The target is an archaeal CoA-binding protein.

Target sequence: MRIAIIGASKNREKFSNKAVRAYKENHHVVFPVNPNEREIEGLACYNSVFEIPLDIDAASIYLPPALGIKVADDIIKKKIKKVYLNPGSESDEIIRKLKKKRIQVLQECSIKAIGIDPEKYK

Starting nanobody, numbered sequentially along the chain: QVQLQESGGGLVQPGGSLRLSCAASGFTSSIGAMRWYRQAPGEEREFVAFILVESGYSNYADSVKGRFTISRDNGKNTLYLQMNSLKPEDTAVYFCVAVDYENLPSWGQGTQVTVSS

This is the structural model for those sequences.
Amino acid sequence: MRIAIIGASKNREKFSNKAVRAYKENHHVVFPVNPNEREIEGLACYNSVFEIPLDIDAASIYLPPALGIKVADDIIKKKIKKVYLNPGSESDEIIRKLKKKRIQVLQECSIKAIGIDPEKYK
Amino acid sequence: QVQLQESGGGLVQPGGSLRLSCAASGFTSSIGAMRWYRQAPGEEREFVAFILVESGYSNYADSVKGRFTISRDNGKNTLYLQMNSLKPEDTAVYFCVAVDYENLPSWGQGTQVTVSS
């Protein structure tokens, strides 16, 4: 599937970087999103999901709630229908906003969601 | 594999204009988007503009909006950057980037633009 990793980091110790590597290694097409980066793990990085040139099947959010709510409008505008809220990114506000637009919200680790142990990645 | 060759850089006075070209060759049917970046001495590469291949949708960094225009030839694999009202702050090496449908970037070698009196 095509997945956006929102809040992706080039720091390989961060879970948002491990998510990029885990999904890429498991044959997904990965779109890192971080306005401060041009490339992450050899992939083009985007300022926002709206700038991605392809339809996106899912987004995985690695942002604190205050920043996560700011990207929810971009997710809705991009017509992304499935969102992972990783531990620490959850809030009632973002969940309510996304569900109101009939977007599936999964409050779980997106790496574990594809059957991968995040501890496998250094 | 996509190969990119930039051209059109040079020395220009403030207020002047330049047009950069980027010729793409190789497996160009896989290109979904094309971008311009620039890098001033001692600084990191900076986003300038992008264009989506299929729709022609484009957008710009705030610092160049209204002065620069990104475009492509119809049916050609050539990307352009028209740069007007050039300022000393626009001095940089300008890089062309092609991004394929697997989100893999290919970079050109860059072309120097110098804006000086």

All structures and binding outcomes described here are computed predictions, not measurements.

The first mutant adds Y101F to the binder, which should leave binding about the same. This CDR3 residue rests against target L54 as either tyrosine or phenylalanine, so the hydroxyl seems to contribute little. The starting design stays in place.

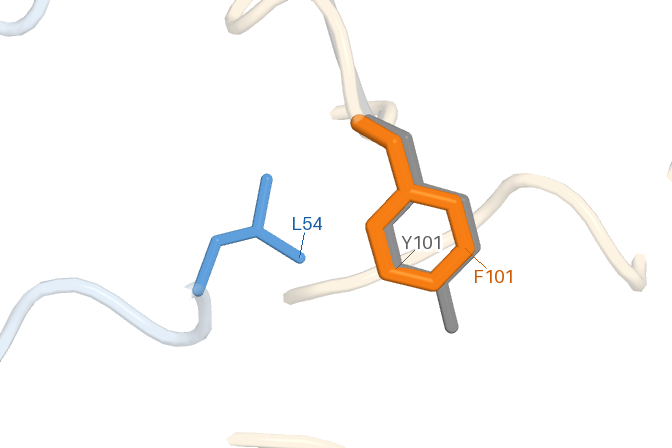
Y101F beside target L54, with the old side chain in gray, the new one in orange and the target in blue. These views use one predicted model apiece and draw its polar contacts as dashes; a bond that most other predictions lack is treated as absent in the text.

Next to the starting design, the R35G/Y101K mutant is predicted to bind worse. Binder R35, in CDR1, hydrogen-bonds to the backbone of target C45 and lies against target Y46. Glycine removes that side chain, while lysine brings a charge toward the nonpolar target L54. Either could hurt, and the mutant cannot be placed reliably on the target.

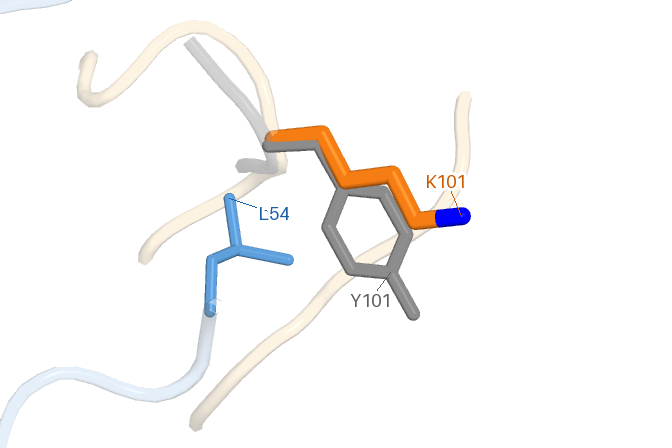
Y101K near target L54, with the mutant laid onto the earlier design's pose.

In the predictions, E102W appears to compromise binding. Binder E102, in CDR3, only grazes target V29 and L43, and with tryptophan the binding geometry becomes uncertain. A large ring may not fit here, but such light contacts do not explain the loss.

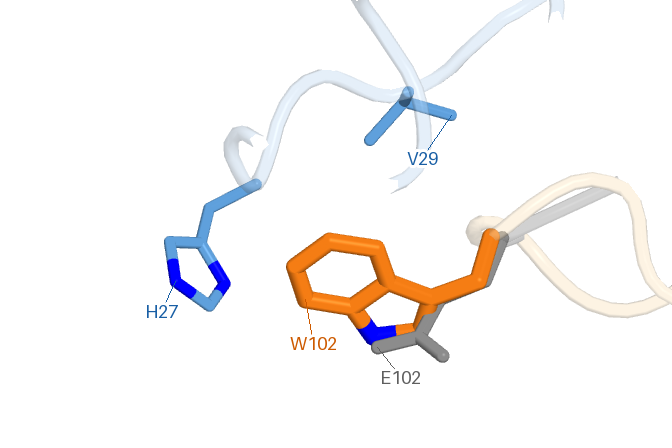
E102W with target H27 and V29.

E102W with N103G gives a far worse predicted binder, with no dependable placement. In the starting design, CDR3 residue N103 hydrogen-bonds to target Y46 and to the backbone of target V30 and A44, while nestling against F31, A44 and Y46. The drop exceeds that of E102W alone, which suggests that the asparagine side chain is an anchor.

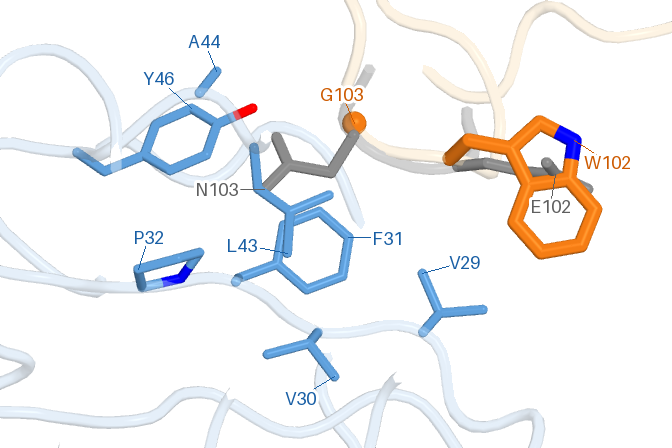
N103G and E102W among target V29, V30, F31, A44 and Y46.

The combined effect of R35G, L52F and E102L is reduced predicted binding. Glycine gives up binder R35's reach to target C45 and Y46, phenylalanine enlarges a CDR2 residue lying on target P53, and leucine removes a peripheral charge. The new contacts are uncertain, so no single replacement can be blamed.

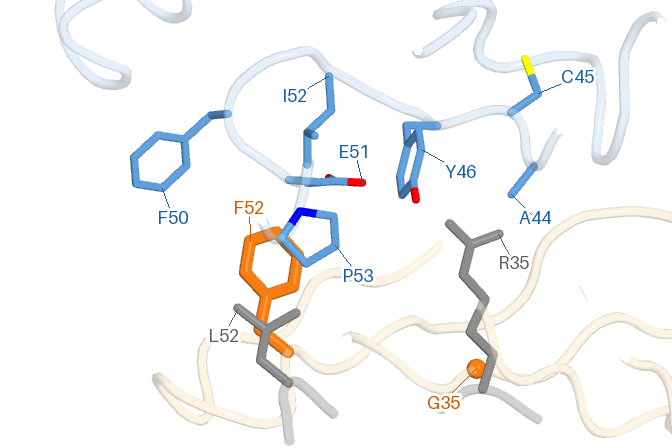
L52F and R35G with target C45, Y46, E51 and P53.

Adding L104V and P105Y to CDR3 should make binding far weaker. Binder L104 brushes target G42 and L43, while P105 sits against target E39 and L43. Swapping a compact, rigid proline for tyrosine may crowd this spot or reshape the loop, though the mutant yields no trustworthy complex to confirm it.

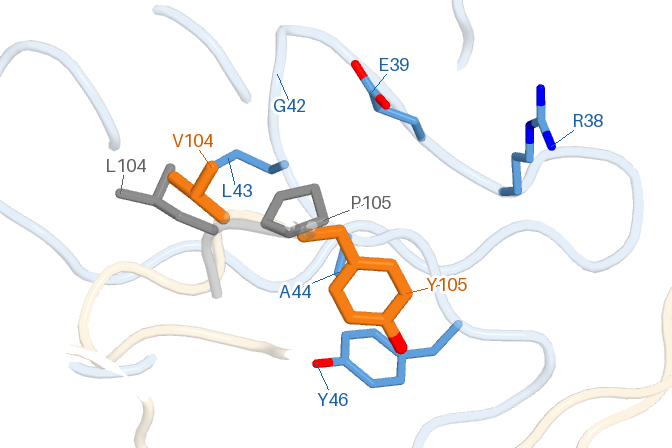
P105Y and L104V near target E39, G42 and L43.

Compared with the starting design, the F50Y mutant is expected to bind about equally well. This CDR2 ring moves from target E51 to P53, and binder F47 takes up the contact with E51. Hydrogen bonds from binder R35 to target C45 and from binder R45 to target R38 are lost. The changes may roughly cancel, and F50Y is not kept.

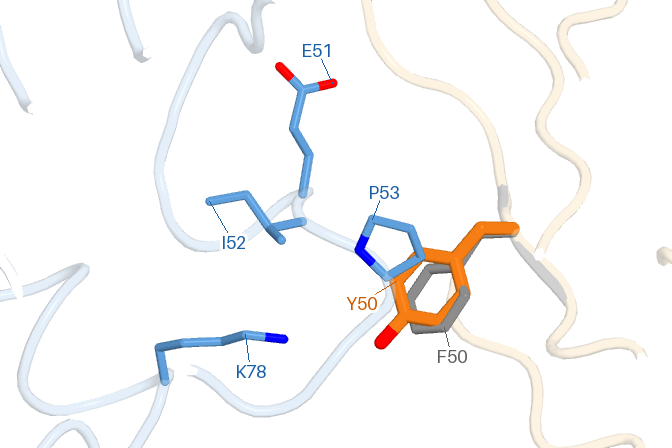
F50Y near target E51 and P53, with the old binder laid onto the new pose.

By computation, V99I with Y101L appears to boost binding. Both CDR3 positions keep their partners, 99 against target A44 and 101 against target L54, although binder W107 loses its hydrogen bond to target E39. The new aliphatic side chains may fit these nonpolar spots better, but their shares cannot be separated. This becomes the best design so far.

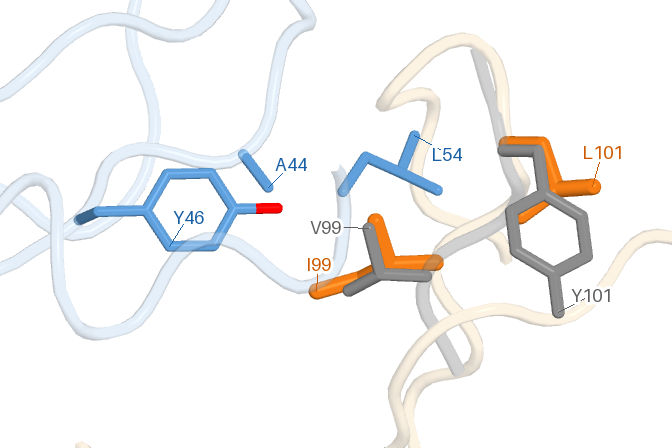
Y101L and V99I with target A44, Y46 and L54.

R35E, F50Y and L52N together make a far worse binder in the model, one without a clear docking position. In the best design so far, R35 donates hydrogen bonds to the backbone of target R38 and C45, which glutamate's side chain cannot do. Asparagine also offers target P53 a polar group in place of leucine. Both are likelier causes than F50Y, which is neutral on the starting design.

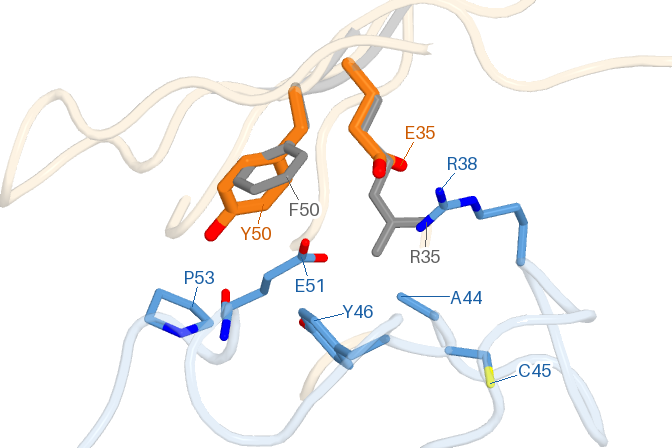
R35E and F50Y near target R38, C45, E51 and P53, with the mutant laid onto the earlier design's pose.

With R35S, N103D and L104D, predicted engagement of the target falls sharply, and the complex is poorly defined. Aspartate resembles binder N103 in shape but lacks its hydrogen-bond-donating amide. Serine probably falls short of the target backbone that R35 reaches, and L104D puts a charge where leucine meets target L43.

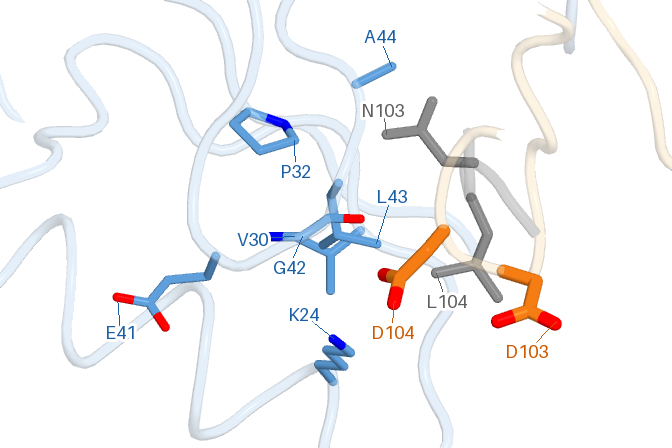
N103D and L104D near target V30, L43 and A44, with the mutant laid onto the earlier design's pose.

Introducing Y57S, L104I and P105L should weaken binding greatly. Binder Y57, in CDR2, has no consistent partner at this stage, whereas L104 and P105 both lean on target L43. Reshaping that pair may disturb the neighboring anchor, but without a reliable structure the cause stays open.

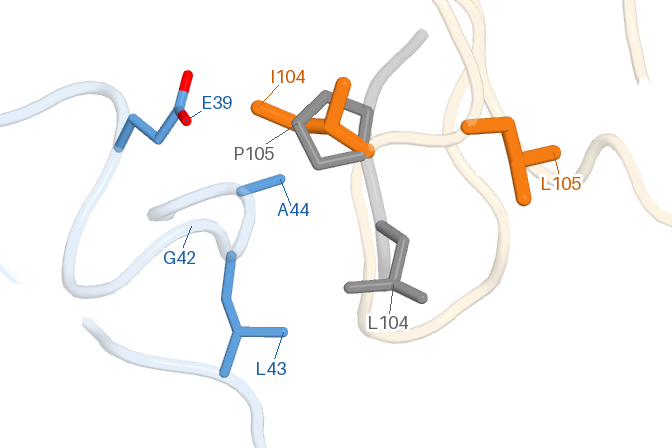
L104I and P105L by target E39 and L43, with the mutant laid onto the earlier design's pose.

Next to the best design so far, the N103V mutant is predicted to bind far worse and finds no convincing position. This replacement isolates binder position 103. Valine is close to asparagine in size, but its branched, nonpolar side chain cannot hydrogen-bond to target V30, A44 or Y46. Filling the space is apparently not enough.

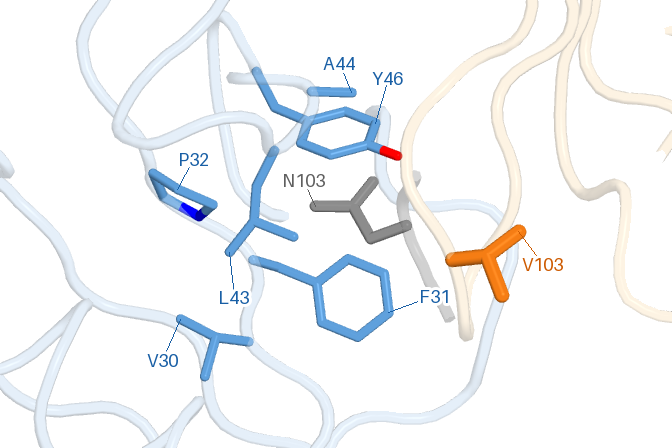
N103V among target V30, F31, A44 and Y46, with the mutant laid onto the earlier design's pose.

As modelled, R35W appears to strengthen binding. The binder trades arginine's hydrogen bonds to the backbone of target R38 and C45 for an indole against target Y46, and that broad aromatic contact may be the benefit. Framework R45 also gains hydrogen bonds to target E37, C45 and N47, while binder Y37, F50 and I99 leave target R38, E51 and A44, respectively. R35W is carried forward.

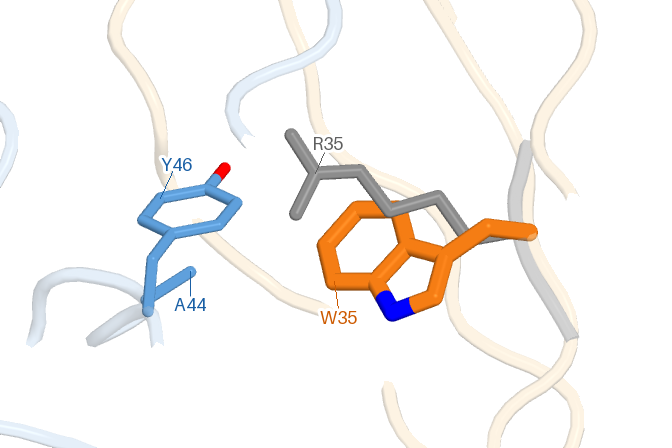
R35W with target A44 and Y46, with the old binder laid onto the new pose.

W35F with N103Y yields a much poorer predicted binder whose placement is unresolved. Phenylalanine offers target Y46 a smaller ring, and tyrosine is probably too large to reproduce asparagine's bonds to the target backbone. The N103V result points toward position 103, though W35F is not tested alone.

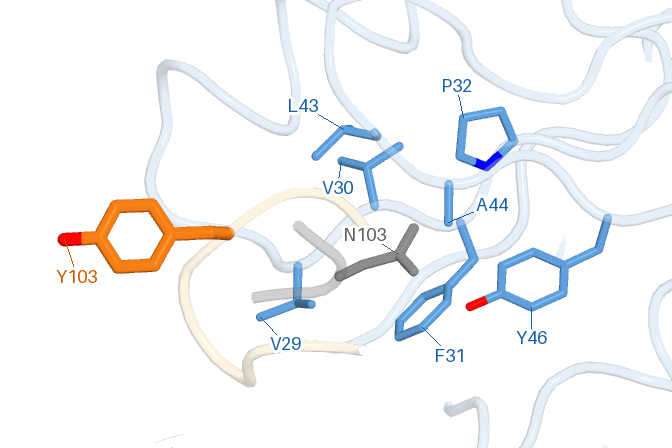
N103Y among target V30, F31, A44 and Y46, with the mutant laid onto the earlier design's pose.

With G32V, L101M and L104Q, computed binding is comparable to that of the best design so far. Valine gives CDR1 position 32 new contacts with target P53 and L54, but methionine only skims L54, and glutamine stays peripheral near target K24 and L43. The binder shifts, and its R45 loses the recently gained hydrogen bonds. Gains may offset losses, and none of these replacements is kept here.

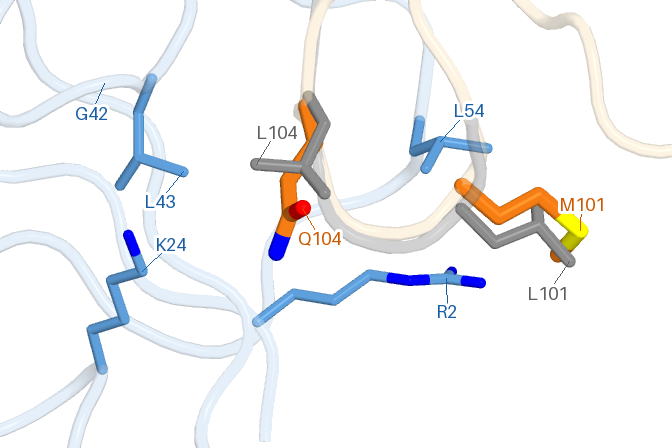
L101M and L104Q with target R2, K24, L43 and L54.

Adding I99N should make binding far weaker. In the best design so far, binder I99 lies against target P53. A polar amide would probably shed water here without finding compensating hydrogen bonds, although the mutant's own contacts cannot be assigned.

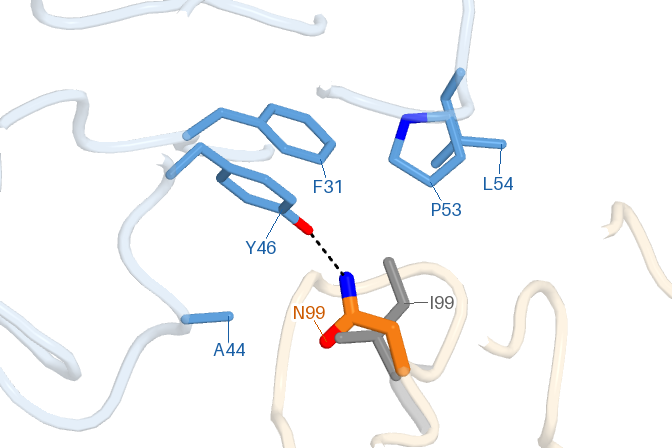
I99N among target F31, A44, Y46, P53 and L54.

Against the best design so far, the W35R/L52T/P105M mutant is expected to bind worse. The binder shifts, and its restored arginine regains hydrogen bonds to the backbone of target R38 and C45, but sits close to R38's positive charge. Binder T52 still meets target P53, and M105 keeps proline's partners. Charge repulsion and the lost ring contact with target Y46 are plausible causes, in line with the R35W result.

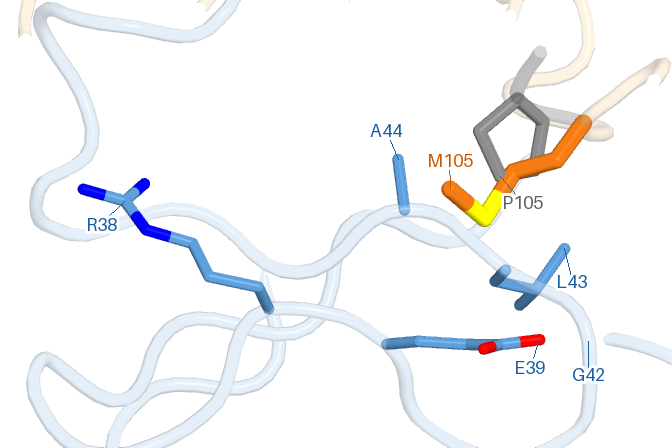
P105M with target R38, E39, L43 and A44.

In the predictions, G32V, I99V and L104Q together appear to improve binding. Binder V32 adds a nonpolar contact with target P53, while the restored V99 leaves P53 and lightly touches target A44 and Y46. Q104 remains at the rim. Binder Y37 and R45 now lie against target R38, and binder F50 returns to target E51, though R45 loses its hydrogen bonds. The contrast with G32V/L101M/L104Q suggests that the residues at 99 and 101 matter to this gain. All three replacements are carried forward.

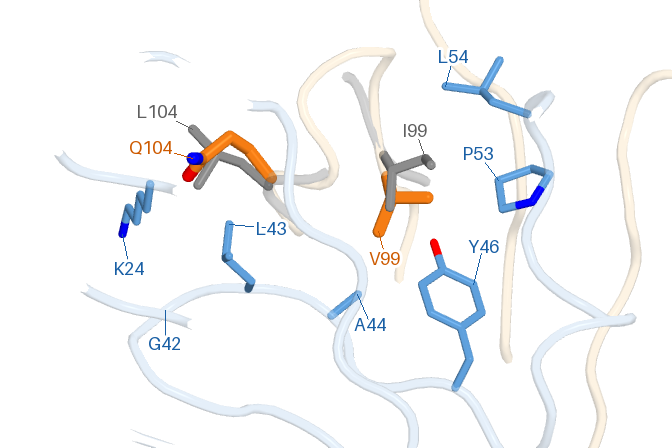
I99V and L104Q with target K24, L43, A44, Y46 and P53.

P105L makes a worse predicted binder and is not kept. Leucine retains the contacts with target E39 and L43 and adds A44, but binder A33 leaves target P53, and the contacts around target R38 rearrange. Proline may matter more for the loop shape it holds than for the surface it covers.

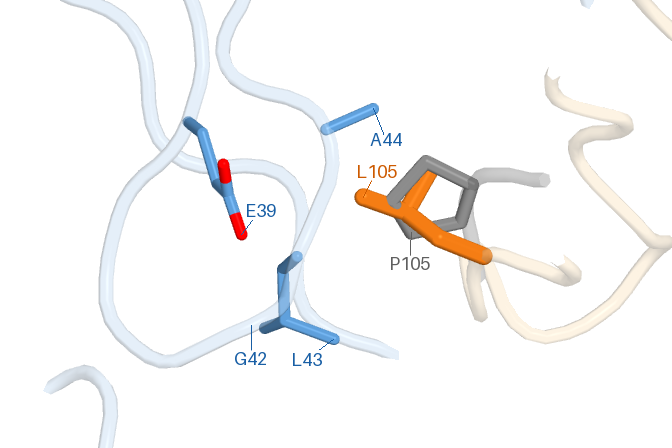
P105L with target E39, G42, L43 and A44.

The best design overall carries G32V, R35W, Y101L and L104Q, with position 99 back to valine. It is predicted to bind far better than the starting design, and its interface is modelled with confidence.

Final sequence: QVQLQESGGGLVQPGGSLRLSCAASGFTSSIVAMWWYRQAPGEEREFVAFILVESGYSNYADSVKGRFTISRDNGKNTLYLQMNSLKPEDTAVYFCVAVDLENQPSWGQGTQVTVSS

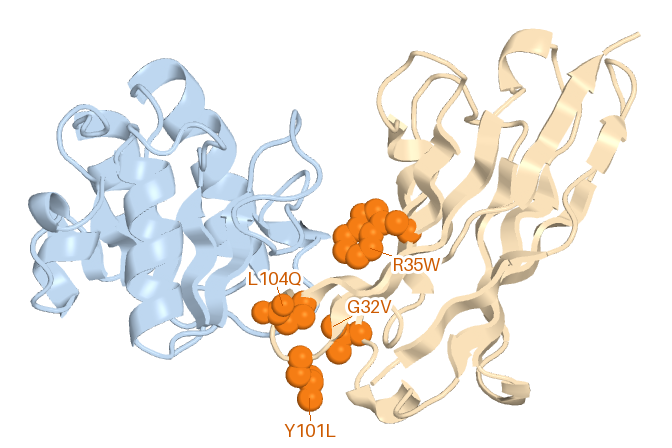
The final complex, with the target in pale blue, the binder in pale orange and the side chains that differ from the start as orange spheres.

The predictions favor a binder anchored by asparagine at 103, which hydrogen-bonds to target Y46 and the backbone of V30 and A44. Every mutant that replaces it fares far worse. Around this anchor they favor tryptophan at 35 against target Y46, proline at 105 against target E39 and L43, and valine or isoleucine at 99. Target P53 and L54 are best covered by nonpolar side chains, here binder V32, A33, L52 and L101.

At the edges of the final model, binder Y37, R45 and W107 lie against target R38, and W107 hydrogen-bonds to target E39. Binder F50 touches target E51, which also accepts hydrogen bonds from binder Y57 and N59. Binder position 104 tolerates glutamine.

The clearest things to avoid in the binder are losing N103, a polar residue like asparagine at 99, tryptophan at 102 and larger side chains in place of P105. Glycine, serine or glutamate at 35, polar residues at 52 and charges at 101 or 104 also look unfavorable, though they appear only alongside other replacements.